The target was a glutaredoxin domain-containing protein from Albugo: MSKEFVENEIKVNPVVVFSKSYCPFCTKTKSLLAKHSAKHKVIELDLVQDGEAIQATLHEMTGQNTVPNIFIGGQFVGGNSDLQKLEKEGVLVEKLKACGAI

The starting design was a minibinder of 91 residues: SDDEDIAEAMAEVLEVLEDPDATEAEIQERTDKVASRFIKRIKARVRREGGGNEERAKKRIRRIARKLNIQMMELLEELKARKALKEEEDD

Predicted complex (target, then binder):
């Protein structure tokens, strides 16, 4: 089931980015995480078999139907603008350290 | 060719971006729909042409997606620059 897959990925990875390979905002998210050398797993929904089902599950779980869809330490962050806001507020590094991503 | 396919997708993306009444969220949603439809079509074509070689198909699809991503990133930067100039003229 897609829900079990999503919940497991969020549980076992410090940061999970549900992404689409062509998406500029997903690229900005990945670049920010790479800038901090954060361990993160990327799931490219447009390239995987069950991507549409996974995205529908994410919508049910979070209310967000867009990518990137970002989890840090098992907690929903939102999209790229939400991640950039955490960086601007100076709290992103703390969240990444707390979950072991850095 | 892959470049001609990408150019066709980018022409559709540009039409979405030229809508003066669209919000940023609507633009993002519409460009995602265009790009998703394009990627789905490319996946089907590449698998048909690749004779069942899954690894080769994945590699080509990723390359095409990367080229599309680069062009979409460049277009978004151009639009940010145009918006900044317009705000100077209006304010």
């Amino acid at each position: 089931m897609s829900k079990e897959f999503v919940e497991n990925e969020i549980k076992v990875n410090p940061v999970v980015v549900f992404s689409k390979s062509y998406c500029p905002f997903c690229t900005k998210t990945k670049s920010l995480l790479a800038k901090h050398s954060a361990k993160h797993k990327v799931i490219e929904l447009d390239l995987v078999q069950d991507g549409e089902a996974i995205q529908a599950t994410l919508h049910e779980m979070t209310g967000q139907n867009t990518v990137p869809n970002i989890f840090i330490g098992g907690q929903f962050v939102g999209g790229n603008s939400d991640l950039q806001k955490l960086e601007k507020e100076g709290v992103l590094v703390e969240k990444l350290k707390a979950c072991g991503a850095i | 060719s892959d470049d001609e396919d990408i150019a066709e997708a980018m022409a559709e993306v540009l039409e979405v971006l030229e809508d003066p009444d669209a919000t940023e969220a609507e633009i993002q949603e519409r460009t995602d729909k265009v790009a998703s439809r394009f990627i789905k079509r490319i996946k089907a074509r590449v698998r048909r042409e690749g004779g069942g070689n899954e690894e080769r198909a994945k590699k080509r699809i990723r390359r095409i997606a990367r080229k599309l991503n680069i062009q979409m990133m460049e277009l978004l930067e151009e639009l940010k620059a145009r918006k900044a100039l317009k705000e100077e003229e209006d304010d």

The site centred on the target's loop from Lys20 to Cys23 and the helix that follows it, bearing Pro24, Phe25, Thr27 and Lys28. The binder laid its second and third helices across this surface. Its Ala35, Ile39, Leu68 and Asn69 gathered around the target's Tyr22, while its Met72, Met73 and Leu76 covered Pro24. Charged target residues, including Asp46 and Glu52, lay nearby. All the structures and outcomes described here were computed, and none was measured in the laboratory.

The first round, E77A in helix 3, was predicted to leave the stability of the complex essentially unchanged. Glu77 had only grazed the target's Lys28, and alanine made no lasting contact. Despite their opposite charges, the original pair apparently contributed little. The starting design remained the incumbent, the best design so far and the basis for the next edit.

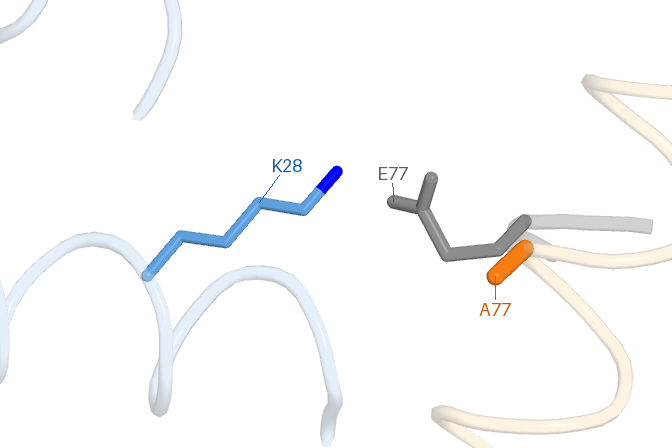
E77A is shown beside Lys28, with the old side chain in gray, the new one in orange and the target in blue. Dashes in these pictures mark polar contacts in a single prediction; only those that persist from model to model count as bonds in the text.

S36L, in helix 2, was expected neither to help nor to hurt, and was not kept. The serine's hydrogen bond to the target's Tyr22 gave way to packing of leucine against the target's Asp46, perhaps an even exchange.

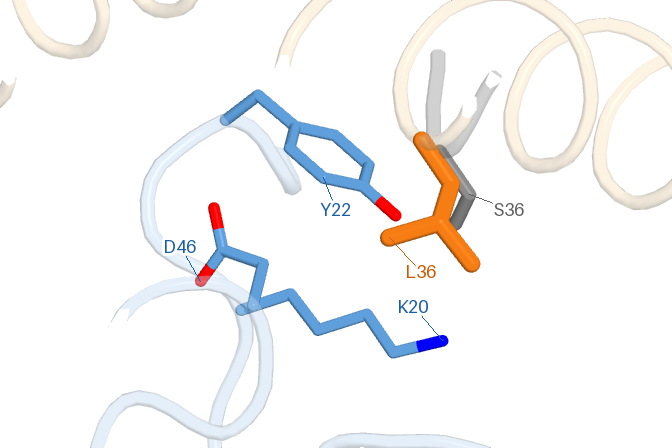
S36L is shown with the target's Lys20, Tyr22 and Asp46.

A65K, in helix 3, was predicted to stabilize the complex greatly, and gave a new incumbent. Alanine had scarcely reached the target's Ser21 and Tyr22, whereas lysine lay against Tyr22 and formed a salt bridge with Asp46. Lysine probably suited the position because its hydrocarbon stem can cover a ring while its charged tip meets a carboxylate.

Elsewhere, the binder's Glu29, Thr31 and Leu76 gained packing against the target's Thr66, Phe25 and Lys28, respectively. The binder also gave up hydrogen bonds from its Asp32 to Tyr22 and from its Lys43 to the Asp46 backbone, along with the salt bridge from its Lys40 to Glu52.

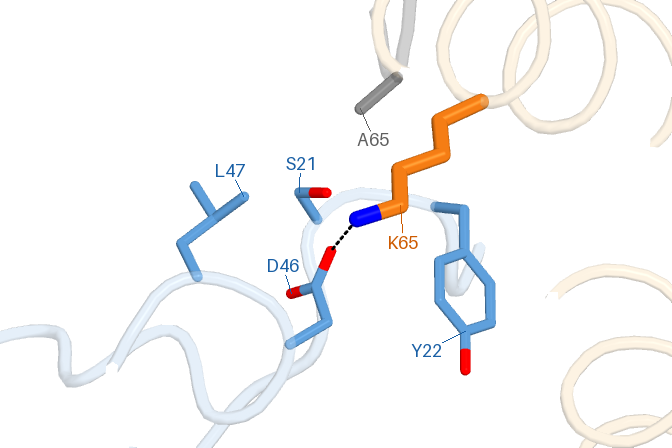
A65K is shown with the target's Ser21, Tyr22, Asp46 and Leu47.

The predicted effect of M72Y, also in helix 3, was strongly negative. Both side chains rested on the target's Pro24. With tyrosine, the binder's Leu68 gained contact with the target's Tyr22, but its Thr31 and Leu76 lost their packing against Phe25 and Lys28. A rigid ring may have shifted the helices where flexible methionine had fitted easily.

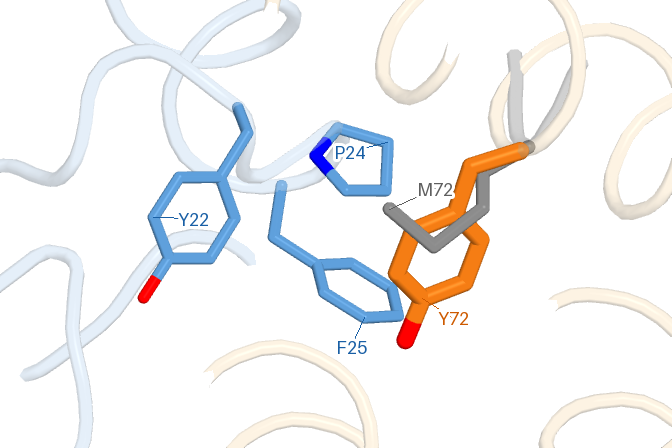
M72Y is shown with the target's Tyr22, Pro24 and Phe25.

E29D, in helix 2, had a neutral predicted effect, and the incumbent stood. The shorter acid lay against the target's Thr66 as glutamate had, suggesting that this contact tolerated either length.

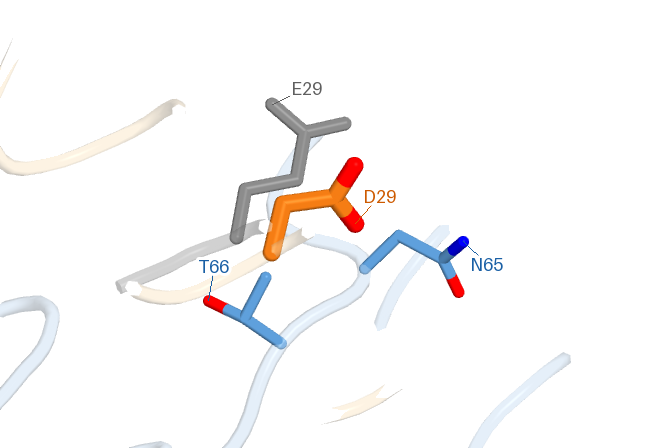
E29D is shown with the target's Asn65 and Thr66.

S36F was expected to hurt. In this incumbent the binder's Ser36 hydrogen-bonded to both Lys20 and Tyr22 of the target, and phenylalanine merely brushed them. Leucine had been tolerated here, but it had found substitute packing, and in a design where serine bonded only to Tyr22. Phenylalanine seemingly gave up more and recovered less.

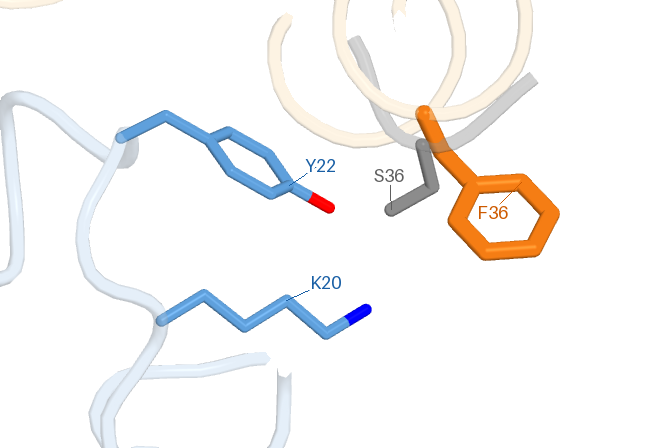
S36F is shown with the target's Lys20 and Tyr22.

I39T, further along helix 2, was predicted to destabilize the complex severely. Isoleucine had packed against the target's Tyr22, which the smaller, more polar threonine hardly reached. The hydrogen bond from the binder's Ser36 to that tyrosine also disappeared, so Ile39 may have both covered the ring and held it in place for a neighbour.

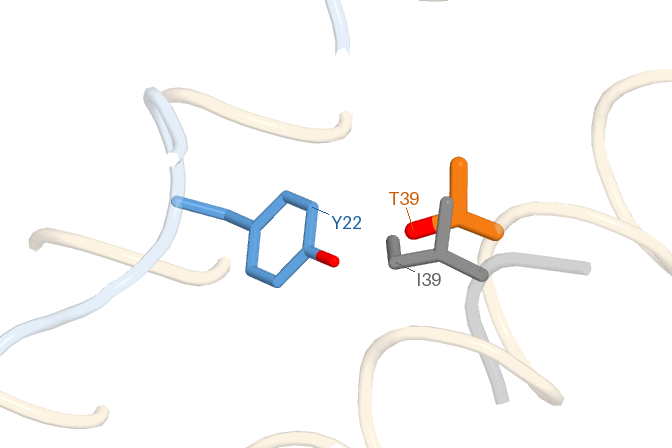
I39T is shown with the target's Tyr22.

The next round, S36D, had a positive predicted effect and was carried forward alongside A65K. Aspartate preserved the hydrogen bond to the target's Tyr22 and turned the one to Lys20 into a salt bridge, although the binder's Asp32 lost its own bridge to that lysine. Unlike leucine or phenylalanine, a carboxylate could satisfy both polar partners, and it added a charge that serine lacked, which plausibly accounted for the gain.

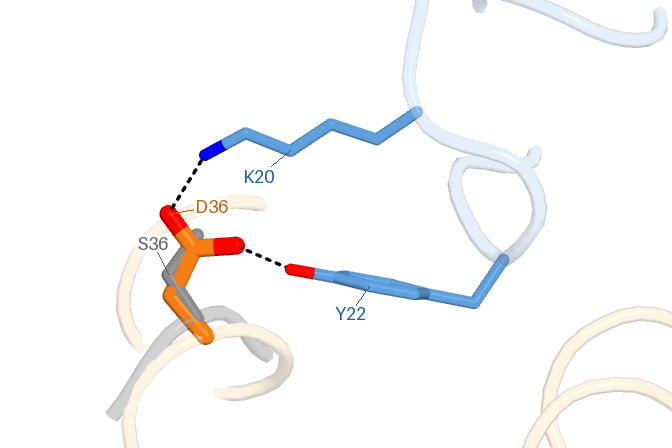
S36D is shown with the target's Lys20 and Tyr22.

L68H, in helix 3, was expected to hurt badly. Neither residue had more than a glancing contact with the target's Tyr22, so the direct contacts did not explain the result. However, the binder's Thr31 lost its packing against the target's Phe25, and its Asn69 lost a hydrogen bond to the Tyr22 backbone. Leucine may have been supporting the surrounding structure.

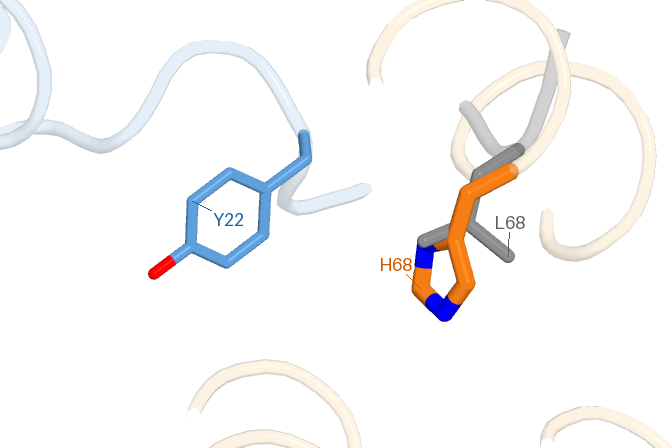
L68H is shown with the target's Tyr22.

For M73E, in the same helix, the predicted effect was large and negative. Glutamate still lay against the target's Pro24 and Thr27, and the binder's Asp36 even gained packing against Tyr22. The likely cost was that of drawing a carboxylate partly out of water without providing a salt bridge in return.

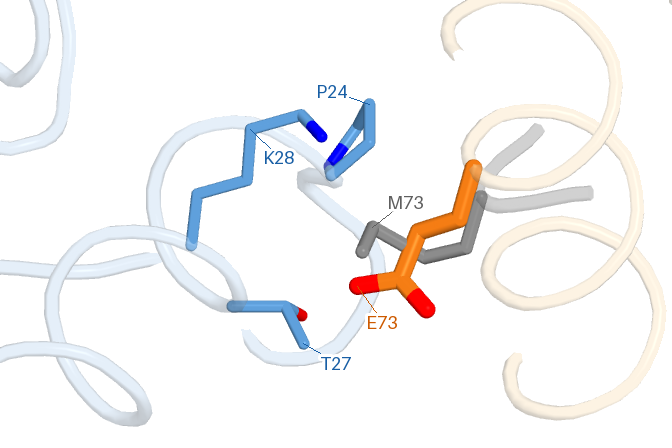
M73E is shown with the target's Pro24, Thr27 and Lys28.

K65Q was predicted to destabilize the complex markedly. Glutamine retained the packing against the target's Tyr22 but offered Asp46 a hydrogen bond in place of a salt bridge. The binder's Lys43 regained its bond to the Asp46 backbone and its Leu68 settled against Tyr22, yet these did not compensate. The comparison suggested that the charge at position 65 mattered.

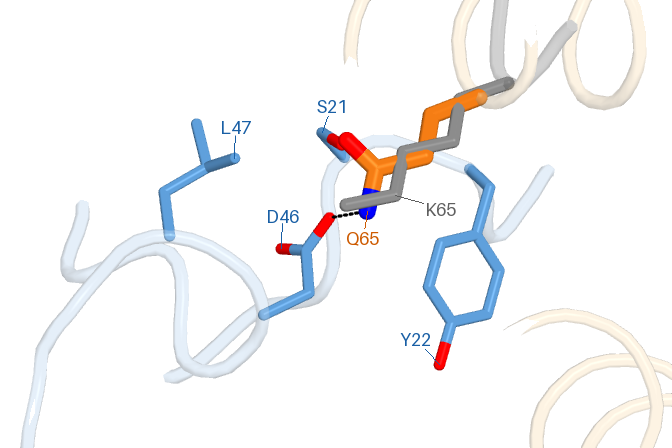
K65Q is shown with the target's Ser21, Tyr22, Asp46 and Leu47.

E24R, in helix 2, was expected to hurt. Glutamate had rested against the target's Ser81, and arginine kept only a marginal contact. Ser81 lies near the beginning of a target helix, where negative charge is generally favored, so both the lost packing and the reversed charge may have counted.

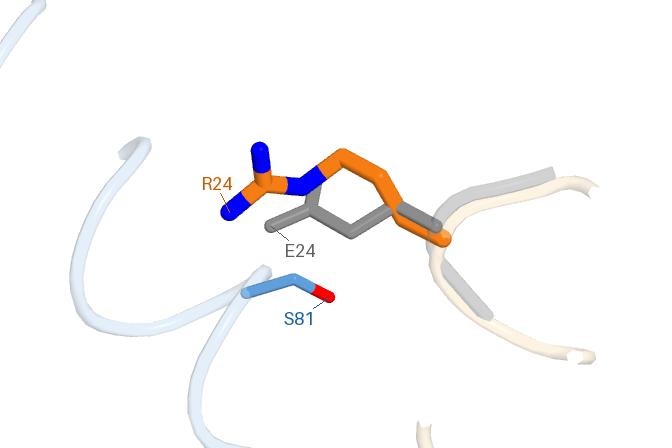
E24R is shown with the target's Ser81.

K65N had a strongly negative predicted effect. No reliable bound arrangement emerged, so the new contacts could not be described. Asparagine, short and neutral, was presumably a poor substitute for a lysine that had spanned the target's Tyr22 and Asp46.

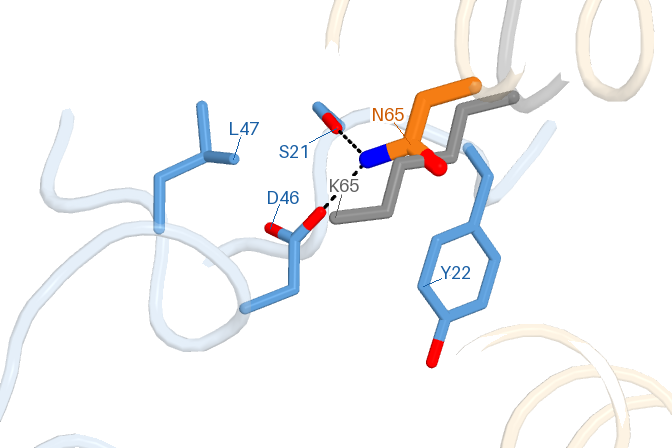
K65N is shown with the target's Ser21, Tyr22, Asp46 and Leu47.

A35W, in helix 2, was predicted to destabilize the complex greatly. Alanine had sat against the target's Tyr22, and tryptophan touched both Tyr22 and Pro24. The wider contact did not explain the decline, though an indole may simply have been too large for a space that suited a methyl group.

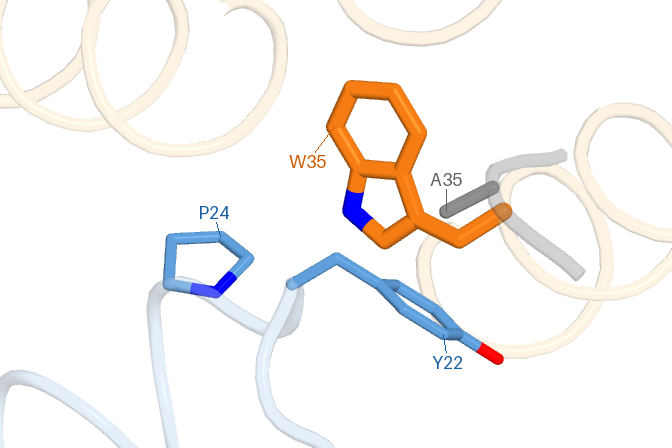
A35W is shown with the target's Tyr22 and Pro24.

K65R was expected to hurt severely. Arginine reproduced both the packing against the target's Tyr22 and the salt bridge with Asp46, and the binder's Leu68 gained contact with Tyr22, so the contacts offered no clear cause. Taken with the other residues tried here, the result implied that positive charge was insufficient and that lysine's slender shape also mattered.

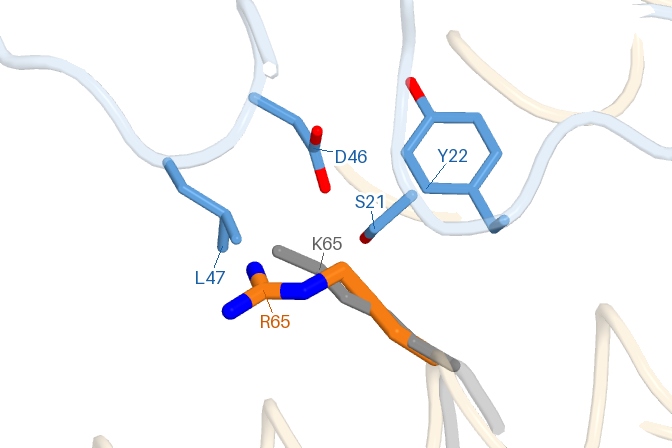
K65R is shown with the target's Ser21, Tyr22, Asp46 and Leu47.

Q28E, in helix 2, was predicted to stabilize the complex and joined the incumbent. Glutamine had packed against the target's Phe25. Glutamate kept that contact and also lay against Asn80 and Ser81, hydrogen-bonding to the former and to the backbone of the latter. The exposed amide groups at the start of a helix welcome a carboxylate, which probably favored the acid. Meanwhile the binder's Asp32 gained packing against the target's Thr66, and its Glu24 drew away from Ser81.

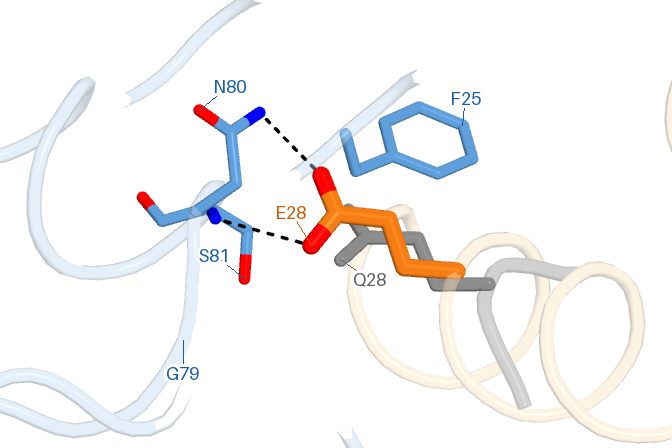
Q28E is shown with the target's Phe25, Gly79, Asn80 and Ser81.

The predicted effect of D32R, one turn along the helix, was sharply negative. Arginine maintained contact with the target's Thr66 but lost the hydrogen bond to the backbone of Val67. Aspartate had probably accepted that bond from a backbone amide, a role that arginine's side chain cannot fill.

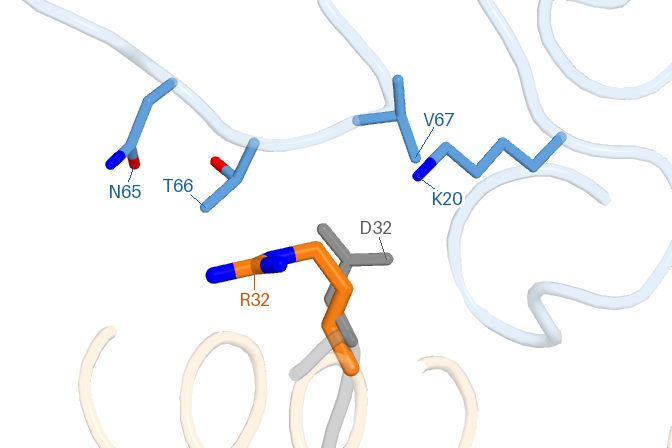
D32R is shown with the target's Lys20, Asn65, Thr66 and Val67.

The best design overall was Q28E/S36D/A65K, predicted to form a far more stable complex than the starting design, with a confidently modelled interface: SDDEDIAEAMAEVLEVLEDPDATEAEIEERTDKVADRFIKRIKARVRREGGGNEERAKKRIRRIKRKLNIQMMELLEELKARKALKEEEDD

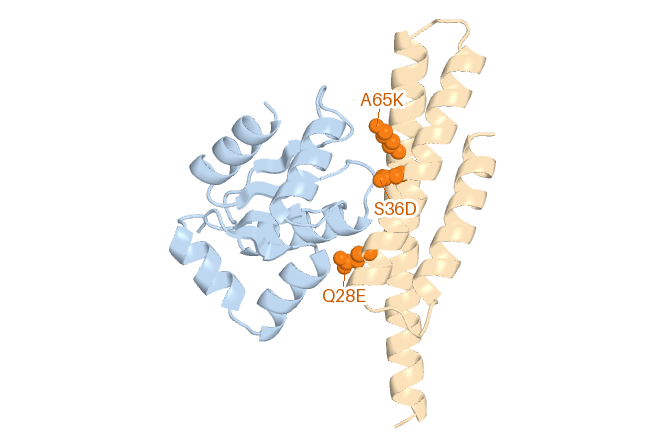
The whole final complex is shown with the target in pale blue, the binder in pale orange and the side chains of Q28E/S36D/A65K as orange spheres.

The predictions favored a binder that enclosed the target's Tyr22, Pro24 and Phe25 with closely fitting side chains and met the polar groups around them. On the binder, this meant a small residue at 35, a substantial nonpolar one at 39, leucine at 68 and flexible, uncharged methionines at 72 and 73. Its Thr31 and Leu76 added packing, and its Asn69 hydrogen-bonded to the target's loop backbone and Thr27, although these positions were never varied. Around that centre, the preferred binder residues were lysine at 65 for the target's Asp46, aspartate at 36 for Lys20 and Tyr22, glutamate at 28 for Asn80 and Ser81, and aspartate at 32 for the Val67 backbone.

Binder positions 29 and 77 were indifferent to the edits tried. The predictions weighed against aromatic bulk at 35, 36 or 72, more polar replacements at 39, 68 or 73, arginine in place of the acids at 24 or 32, and every alternative tried to Lys65, even one of the same charge.